# Tuning an antibody against a bacterial DZANK-type domain

The target is a bacterial DZANK-type domain-containing protein, possibly just one domain of it: MNHMKRYALCPVCNFFVPAESEEQFCPICGAKLIRECLHCGKPITNPYDRFCPFCGEPYRKKHSRGKSKGKNL

The starting binder is an antibody Fv, with heavy-chain and light-chain variable domains: VH: QVQLVQSGAEVKKPGSSVKVSCKASGYTSDYSPTNWVRQAPGQGLEWMGEIYADDGAAYYNEKFKAKATITADKSTSTAYMELSSLRSEDTAVYYCARLMDDNGNERLYWGQGTTVTVSS VL: DIQMTQSPSSLSASVGDRVTITCRASQDIRKSANWYQQKPGKAPKLLIYYASNLMSGVPSRFSGSGSGTDFTFTISSLQPEDIATYFCQQRFSRPATFGGGTKVEIK

A model of the two together, with the target as the first chain:
Amino acid sequence: MNHMKRYALCPVCNFFVPAESEEQFCPICGAKLIRECLHCGKPITNPYDRFCPFCGEPYRKKHSRGKSKGKNL
Amino acid sequence: QVQLVQSGAEVKKPGSSVKVSCKASGYTSDYSPTNWVRQAPGQGLEWMGEIYADDGAAYYNEKFKAKATITADKSTSTAYMELSSLRSEDTAVYYCARLMDDNGNERLYWGQGTTVTVSS
Amino acid sequence: DIQMTQSPSSLSASVGDRVTITCRASQDIRKSANWYQQKPGKAPKLLIYYASNLMSGVPSRFSGSGSGTDFTFTISSLQPEDIATYFCQQRFSRPATFGGGTKVEIK
Repeated sequence: MNHMKRYALCPVCNFFVPAESEEQFCPICGAKLIRECLHCGKPITNPYDRFCPFCGEPYRKKHSRGKSKGKNL
Repeated sequence: QVQLVQSGAEVKKPGSSVKVSCKASGYTSDYSPTNWVRQAPGQGLEWMGEIYADDGAAYYNEKFKAKATITADKSTSTAYMELSSLRSEDTAVYYCARLMDDNGNERLYWGQGTTVTVSS
Repeated sequence: DIQMTQSPSSLSASVGDRVTITCRASQDIRKSANWYQQKPGKAPKLLIYYASNLMSGVPSRFSGSGSGTDFTFTISSLQPEDIATYFCQQRFSRPATFGGGTKVEIK
């Protein structure tokens, strides 16, 4: 059985790395990387997902119920 | 426009304090830390610390832990750094830096710098 | 604290020359090294993150490489507008330390 690749991603920006690389911080902004969904704790297996496939909560704060990260005000 | 705007230059006497502000104009996440970096005249860059506006957690370079107090007000998108018991060696330019988003283009923005001059 | 030892401290080169700057980290920082450009009187500008990734809009003559403890920043063909001081930085652990800087001048 193939083992799913796991990732660490920045919850603020689009940066990500393989989970085994052991980085703790985003090199761009300094935010602490997450390796699992902040809501349900499931590991991150697709760093391009906007939402956790198990619970539906956003991985990145820019995709929360608030203002979209991709827009200027 | 997307930018970080810092408070103006300060001339201070030894023993006094100063509070530098850094206001984010445009969208940034409360989870994006605001970084503080100093540069003494003719010198390199020193990371002083950072703050997360969401919970107010601040992390300091130990070298500056007794000198600086970093705070944030998320309702105004403004971070602050207060320097206490100023001495002549605190004379420097103080920068803030923070990841911000300009229409899908995420970049590390820097404030223009605040020059603090400590002299008698 | 992780020390970043940057060399050289200054250099002079001609327009069109290849310029190479190095940083050595005091411990393994994986690829968590950044490179900044600072022109006189201006704030630093992030050029390269995670050892080798160019920030959007940064000219392709700038490049970075390395992992572990040894990192290299290269300008493949120096241009007049590249006169600046360059800094490496590690973001592997707090505090996020900078190298001492390299002042690049045109001779």

The site is mostly loops. It includes the target's Val12 to Phe15, strand residue Val17, the acidic pair Glu22 and Glu23, a cysteine-bearing stretch from Phe25 to Lys32, and the basic pair Lys61 and Lys62.

All structures and outcomes here come from a prediction model rather than measurement, so real binding may differ. Each design is built on the running best and compared with it. Residues are numbered sequentially along each chain, not by an antibody scheme.

## 1. What does light-chain S32R do?

It comes out behind in the prediction and is dropped. The original CDR-L1 serine only grazes the target's Glu23. Arginine might seem a natural partner for that acid, but the model cannot place this design confidently. Perhaps the long side chain lacks room.

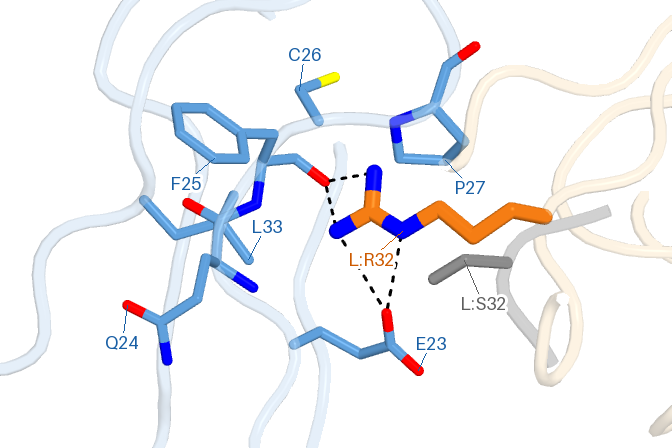
Light-chain S32R near the target's Glu23, Phe25 and Pro27, with the old side chain gray, the new one orange and target residues blue. Only one of the repeated predictions is pictured each time, with dashes for its possible hydrogen bonds; the text follows the consensus of the predictions, so the two can differ.

## 2. How does heavy-chain E106I fare?

By the model, this design is less likely to bind. In CDR-H3, Glu106 rests against the target's Cys13, hydrogen-bonds to the Asn14 backbone and forms a salt bridge with Lys62. Isoleucine's side chain can make neither polar interaction, which may be why no reliable pose emerges.

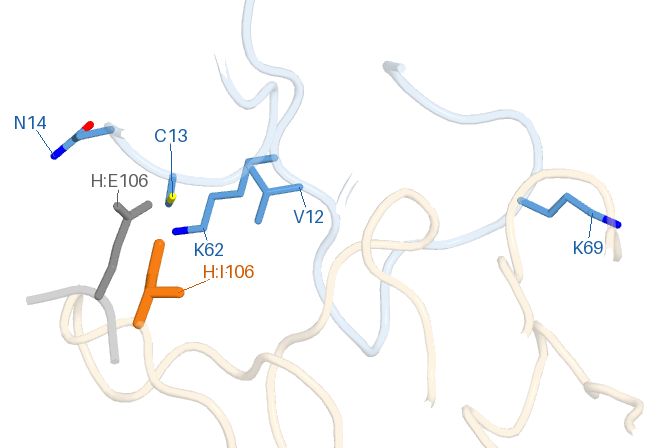
Heavy-chain E106I beside the target's Cys13, Asn14 and Lys62.

## 3. What comes of light-chain R91K?

The lysine version falls behind in the prediction. Arg91, in CDR-L3, lies against the target's Pro27 and hydrogen-bonds to the Cys29 backbone. Lysine preserves the charge, yet its design has no trustworthy pose, suggesting that arginine's reach and flat, hydrogen-bonding tip matter.

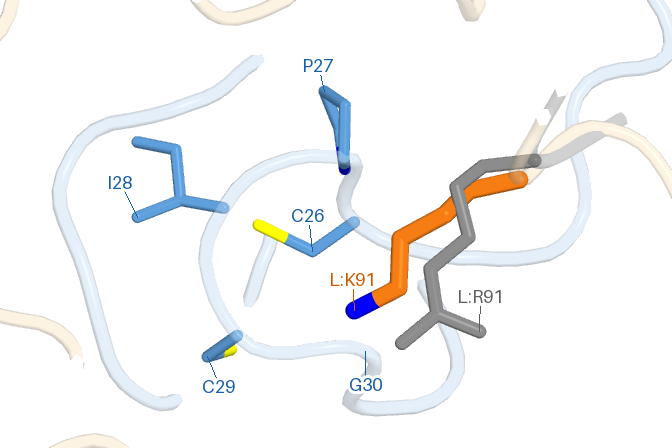
Light-chain R91K with the target's loop from Cys26 to Gly30.

## 4. Where does light-chain R30Y land?

It lands behind the starting design in the prediction. Arg30 of CDR-L1 touches the target's Glu22 and Glu23, forming a salt bridge with the former and a hydrogen bond to the Ser21 backbone. The tyrosine design's placement is uncertain, but removing a positive charge beside an acidic patch is a plausible cost.

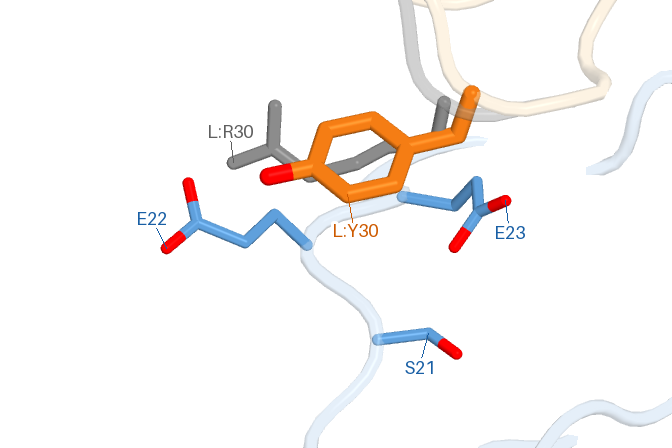
Light-chain R30Y next to the target's Ser21, Glu22 and Glu23.

## 5. What happens with heavy-chain P33L?

This design comes out ahead in the prediction and becomes the running best. Leucine covers the same target stretch from CDR-H1 as proline did, Cys29 to Ala31, and may fill the space better or relax the loop.

Nearby, heavy-chain Asp54 gains a salt bridge with the target's Lys61. Heavy-chain Ser32 loses touch with the target's Val12, and heavy-chain Tyr52 gives up its hydrogen bond to the target's Gly30 backbone.

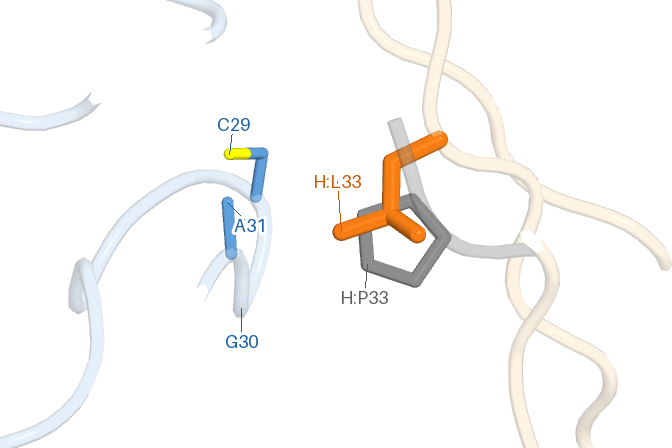
Heavy-chain P33L against the target's Cys29, Gly30 and Ala31.

## 6. What is the effect of light-chain N34Y?

The model finds it far less likely to bind. Asn34, in CDR-L1, hydrogen-bonds to the backbone of the target's Pro27. A bulky tyrosine probably cannot reproduce that short-range bond and may crowd the loop, though there is no dependable pose to confirm this.

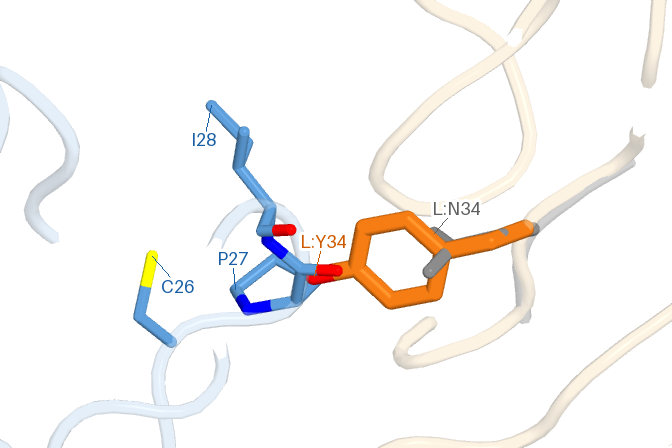
Light-chain N34Y, overlaid on the earlier design's pose, near the target's Cys26, Pro27 and Ile28.

## 7. How does heavy-chain D54Y compare?

It comes out about level in the prediction, so the running best stands. This CDR-H2 residue touches the target's Lys61 either way, but tyrosine gives up aspartate's salt bridge. A ring lying against the lysine may be roughly an even trade for the charge pair.

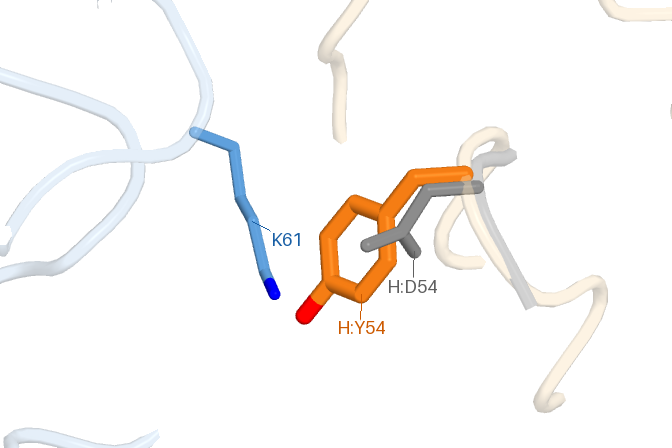
Heavy-chain D54Y beside the target's Lys61.

## 8. What does heavy-chain N35K/E106L bring?

The pair falls far behind in the prediction, with no confident placement. Asn35 of CDR-H1 had hydrogen-bonded to the target's Cys29 backbone, while Glu106 had engaged the target's Cys13, Asn14 and Lys62. Leucine removes the acid, as isoleucine did, and lysine may be too long to replace asparagine. Their separate costs are unknown.

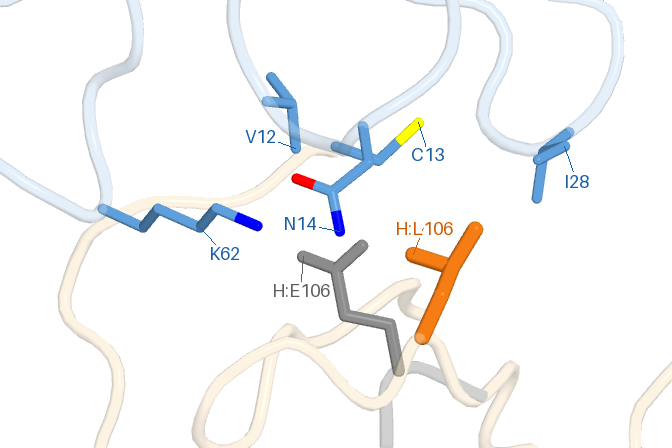
Heavy-chain E106L, overlaid on the earlier design's pose, near the target's Cys13, Asn14 and Lys62.

## 9. How does light-chain Y49K turn out?

Binding becomes much less likely, by the model. Tyr49 is a framework residue, yet it sits against the target's Phe15 and Ile28. Lysine retains Ile28 but loses Phe15. This hydrophobic patch seems to suit a broad ring much better than a flexible, charged chain.

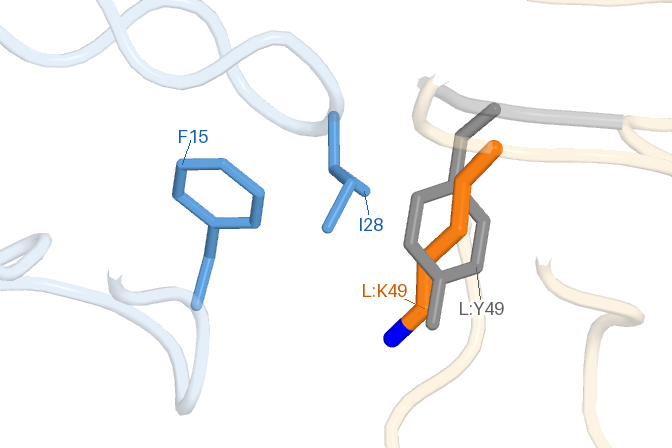
Light-chain Y49K with the target's Phe15 and Ile28.

## 10. What follows from light-chain Y50D?

The prediction puts it far behind the running best. From CDR-L2, Tyr50 spans the target's Phe15, Val17, Glu23 and Pro27, and hydrogen-bonds to Glu23. Aspartate would cover less nonpolar surface and bring a negative charge near that glutamate, which could explain why the model finds no convincing pose.

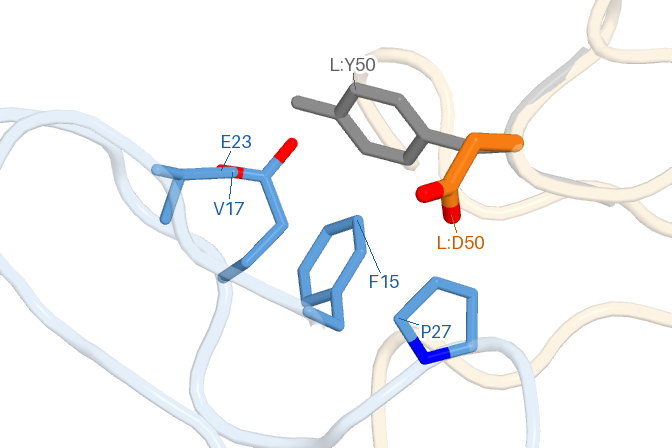
Light-chain Y50D, overlaid on the earlier design's pose, among the target's Phe15, Val17, Glu23 and Pro27.

## 11. Where does light-chain F92K leave things?

By the model, this design is more likely to bind, and it takes over as the running best. Phenylalanine in CDR-L3 leaned on the target's Glu23, whereas lysine only brushes Phe25. Light-chain Arg30 now forms a salt bridge with that glutamate in place of a packing contact, and heavy-chain Asp30 reaches the target's Lys67.

Lysine makes no salt bridge itself, so the benefit may be indirect: freeing the acid for arginine, or adding positive charge nearby.

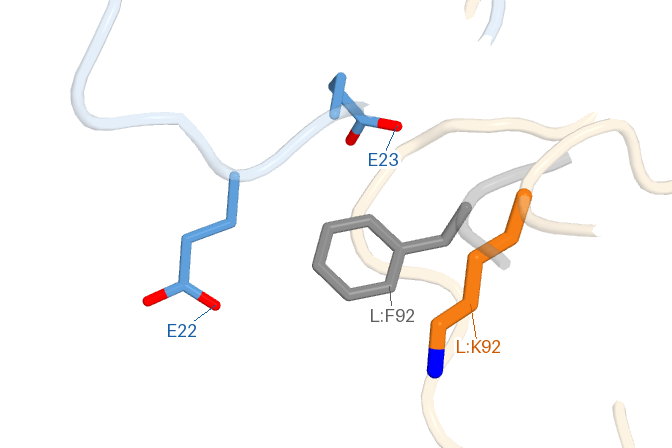
Light-chain F92K near the target's Glu22 and Glu23.

## 12. What about heavy-chain L108A/light-chain R91K?

Together they come out far behind in the prediction, and the pose is unreliable. Heavy-chain Leu108 had only skimmed the target's Ile28, while light-chain Arg91 had rested on the target's Pro27. R91K was already unfavorable alone. Shrinking the leucine may also remove support for CDR-H3, but that substitution is never tested separately.

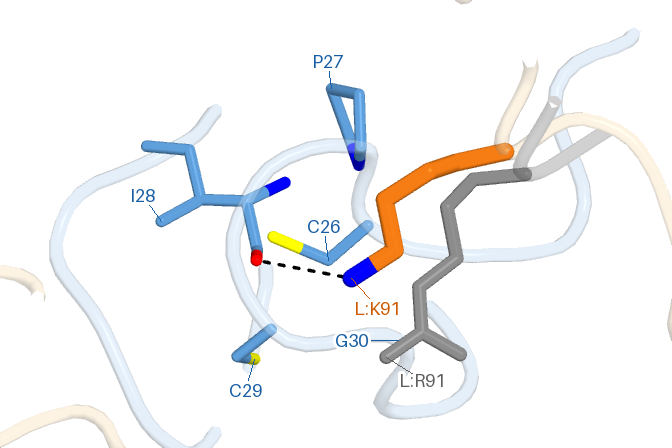
Light-chain R91K alongside the target's Pro27, Ile28 and Cys29.

## 13. What difference does heavy-chain Y52F make?

It leaves the antibody less likely to bind, by the model. In the running best, this CDR-H2 tyrosine contacts the target's Ala31 and hydrogen-bonds to the Lys32 backbone. Phenylalanine instead meets the target's Val12 and Lys61, and light-chain Tyr50 loses its hydrogen bond to the target's Glu23. The hydroxyl appears to hold the ring in place.

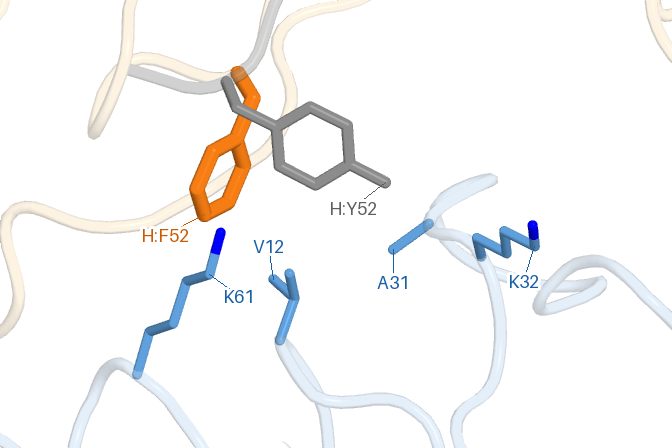
Heavy-chain Y52F among the target's Val12, Ala31, Lys32 and Lys61.

## 14. How does heavy-chain D54W perform?

Tryptophan moves ahead in the prediction, giving a new running best. It trades aspartate's salt bridge with the target's Lys61 for packing against both Lys61 and Val12, while heavy-chain Asp30 loses contact with the target's Lys67. Tyrosine here reached only the lysine and broke even, so the larger ring's reach to valine is a likely advantage.

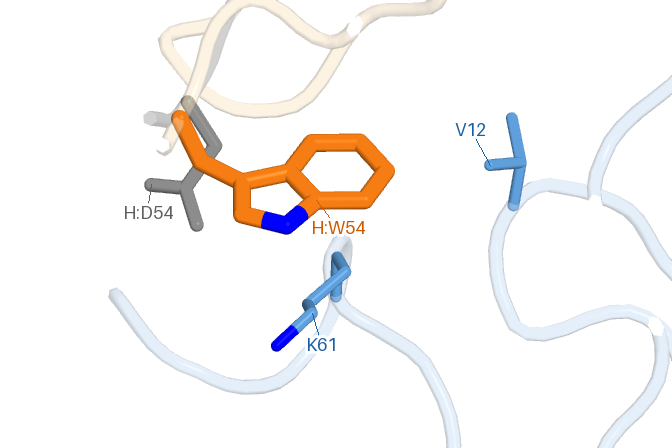
Heavy-chain D54W with the target's Val12 and Lys61.

## 15. What results from heavy-chain S29R/light-chain Y50L?

The combination is far less likely to bind, by the model. Heavy-chain position 29, in CDR-H1, swaps a faint contact with the target's Lys67 for one with Lys62. Light-chain Leu50 keeps the target's Phe15, Glu23 and Pro27, but loses Val17 and the hydrogen bond to Glu23.

Light-chain Leu46 and Met55 pick up the target's Ile28, and light-chain Tyr49 reaches its Pro27, without rescuing the design. Losing tyrosine is a plausible cause, although an arginine near target lysines could contribute.

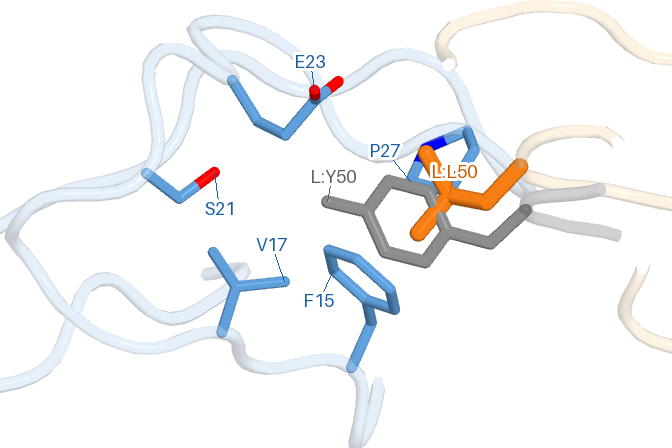
Light-chain Y50L amid the target's Phe15, Val17, Glu23 and Pro27.

## 16. What does heavy-chain E106H change?

This design trails the running best in the prediction. Histidine still touches the target's Cys13 and hydrogen-bonds to Lys62, but the salt bridge and the hydrogen bonds to Asn14 disappear. Alongside the isoleucine result, this suggests that the position needs glutamate's charge and geometry, beyond simple polarity.

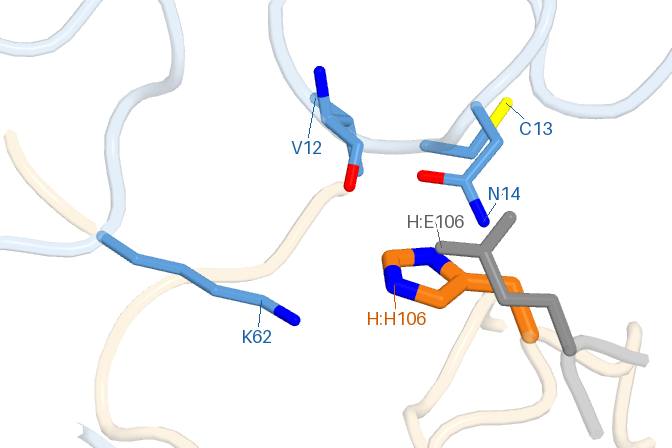
Heavy-chain E106H by the target's Cys13, Asn14 and Lys62.

## 17. How does heavy-chain S29Q/light-chain K92P play out?

The prediction places it far behind. Heavy-chain Gln29 has no stable target contact, where serine had grazed Lys67, and light-chain Pro92 only skims the target's Glu23 to Phe25. Heavy-chain Tyr31 gains the target's Lys62, while heavy-chain Leu99 loses the target's Cys29.

These small shifts do not explain so large a drop. Proline removes a charge and may distort CDR-L3, but the glutamine cannot be ruled out.

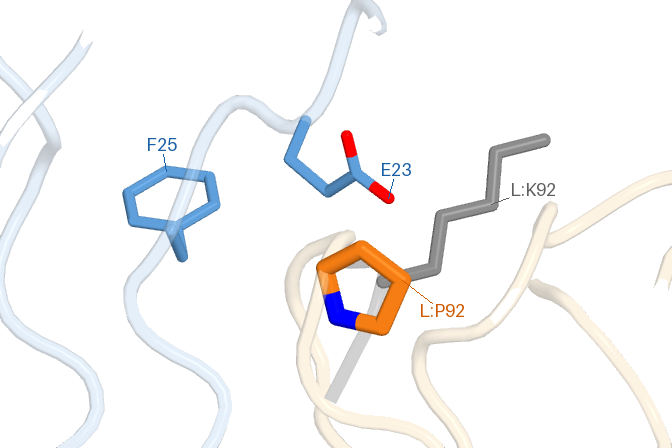
Light-chain K92P near the target's Glu23 and Phe25.

## 18. What is the outcome of heavy-chain L99T/N103D?

These CDR-H3 substitutions come out ahead in the prediction, and both are kept. Thr99 retains leucine's contact with the target's Cys13 but loses Cys29. Position 103 makes no lasting target contact as either asparagine or aspartate.

Elsewhere, heavy-chain Asp101 gains a salt bridge with the target's Lys62, which heavy-chain Tyr31 now touches too. The loop may settle differently, or its extra negative charge may suit the target's lysines. Neither substitution can take the credit alone.

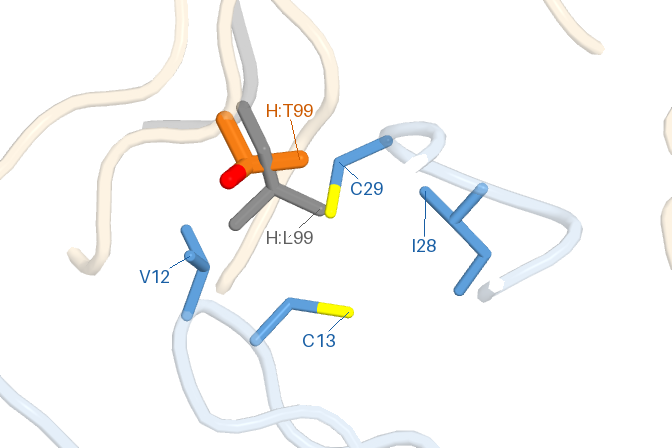
Heavy-chain L99T near the target's Val12, Cys13, Ile28 and Cys29.

## What does this target want from a binder?

The overall best design carries heavy-chain P33L/D54W/L99T/N103D and light-chain F92K. It comes out far ahead of the start in the prediction, with a confidently modelled interface.

Its sequence is: VH: QVQLVQSGAEVKKPGSSVKVSCKASGYTSDYSLTNWVRQAPGQGLEWMGEIYAWDGAAYYNEKFKAKATITADKSTSTAYMELSSLRSEDTAVYYCARTMDDDGNERLYWGQGTTVTVSS VL: DIQMTQSPSSLSASVGDRVTITCRASQDIRKSANWYQQKPGKAPKLLIYYASNLMSGVPSRFSGSGSGTDFTFTISSLQPEDIATYFCQQRKSRPATFGGGTKVEIK

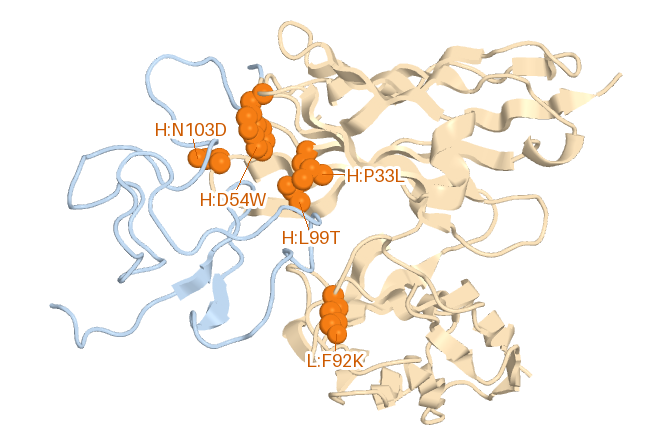
The whole final complex, with the target pale blue, the binder pale orange and side chains that differ from the start as orange spheres.

The predictions favor aromatic cover for the target's Phe15, Val17, Pro27 and Ile28, supplied by light-chain Tyr49 and Tyr50. On the heavy-chain side, they favor Leu33 against the target's Ala31 and the large ring of Trp54 across its Val12 and Lys61.

They also favor well-placed hydrogen bonds to the target's Pro27-to-Lys32 backbone, from light-chain Asn34 and Arg91 and heavy-chain Tyr52. Heavy-chain Asn35 joins them, though it is never varied alone.

Charge should complement each patch. Light-chain Arg30, with Lys92 nearby, suits the target's Glu22 and Glu23, while heavy-chain Glu106 and Asp101 pair with its Lys62. The final model also has heavy-chain residues contacting the target's tail, Gly70 to Asn72, but no design tests those contacts directly.

The predictions argue against bulky replacements at light-chain positions 32 and 34, charged residues in place of the paired light-chain tyrosines, and removing the charge of heavy-chain Glu106 or light-chain Arg30. Where a side chain bonds to the target's backbone, they favor keeping it exactly, since even arginine to lysine or tyrosine to phenylalanine comes out behind.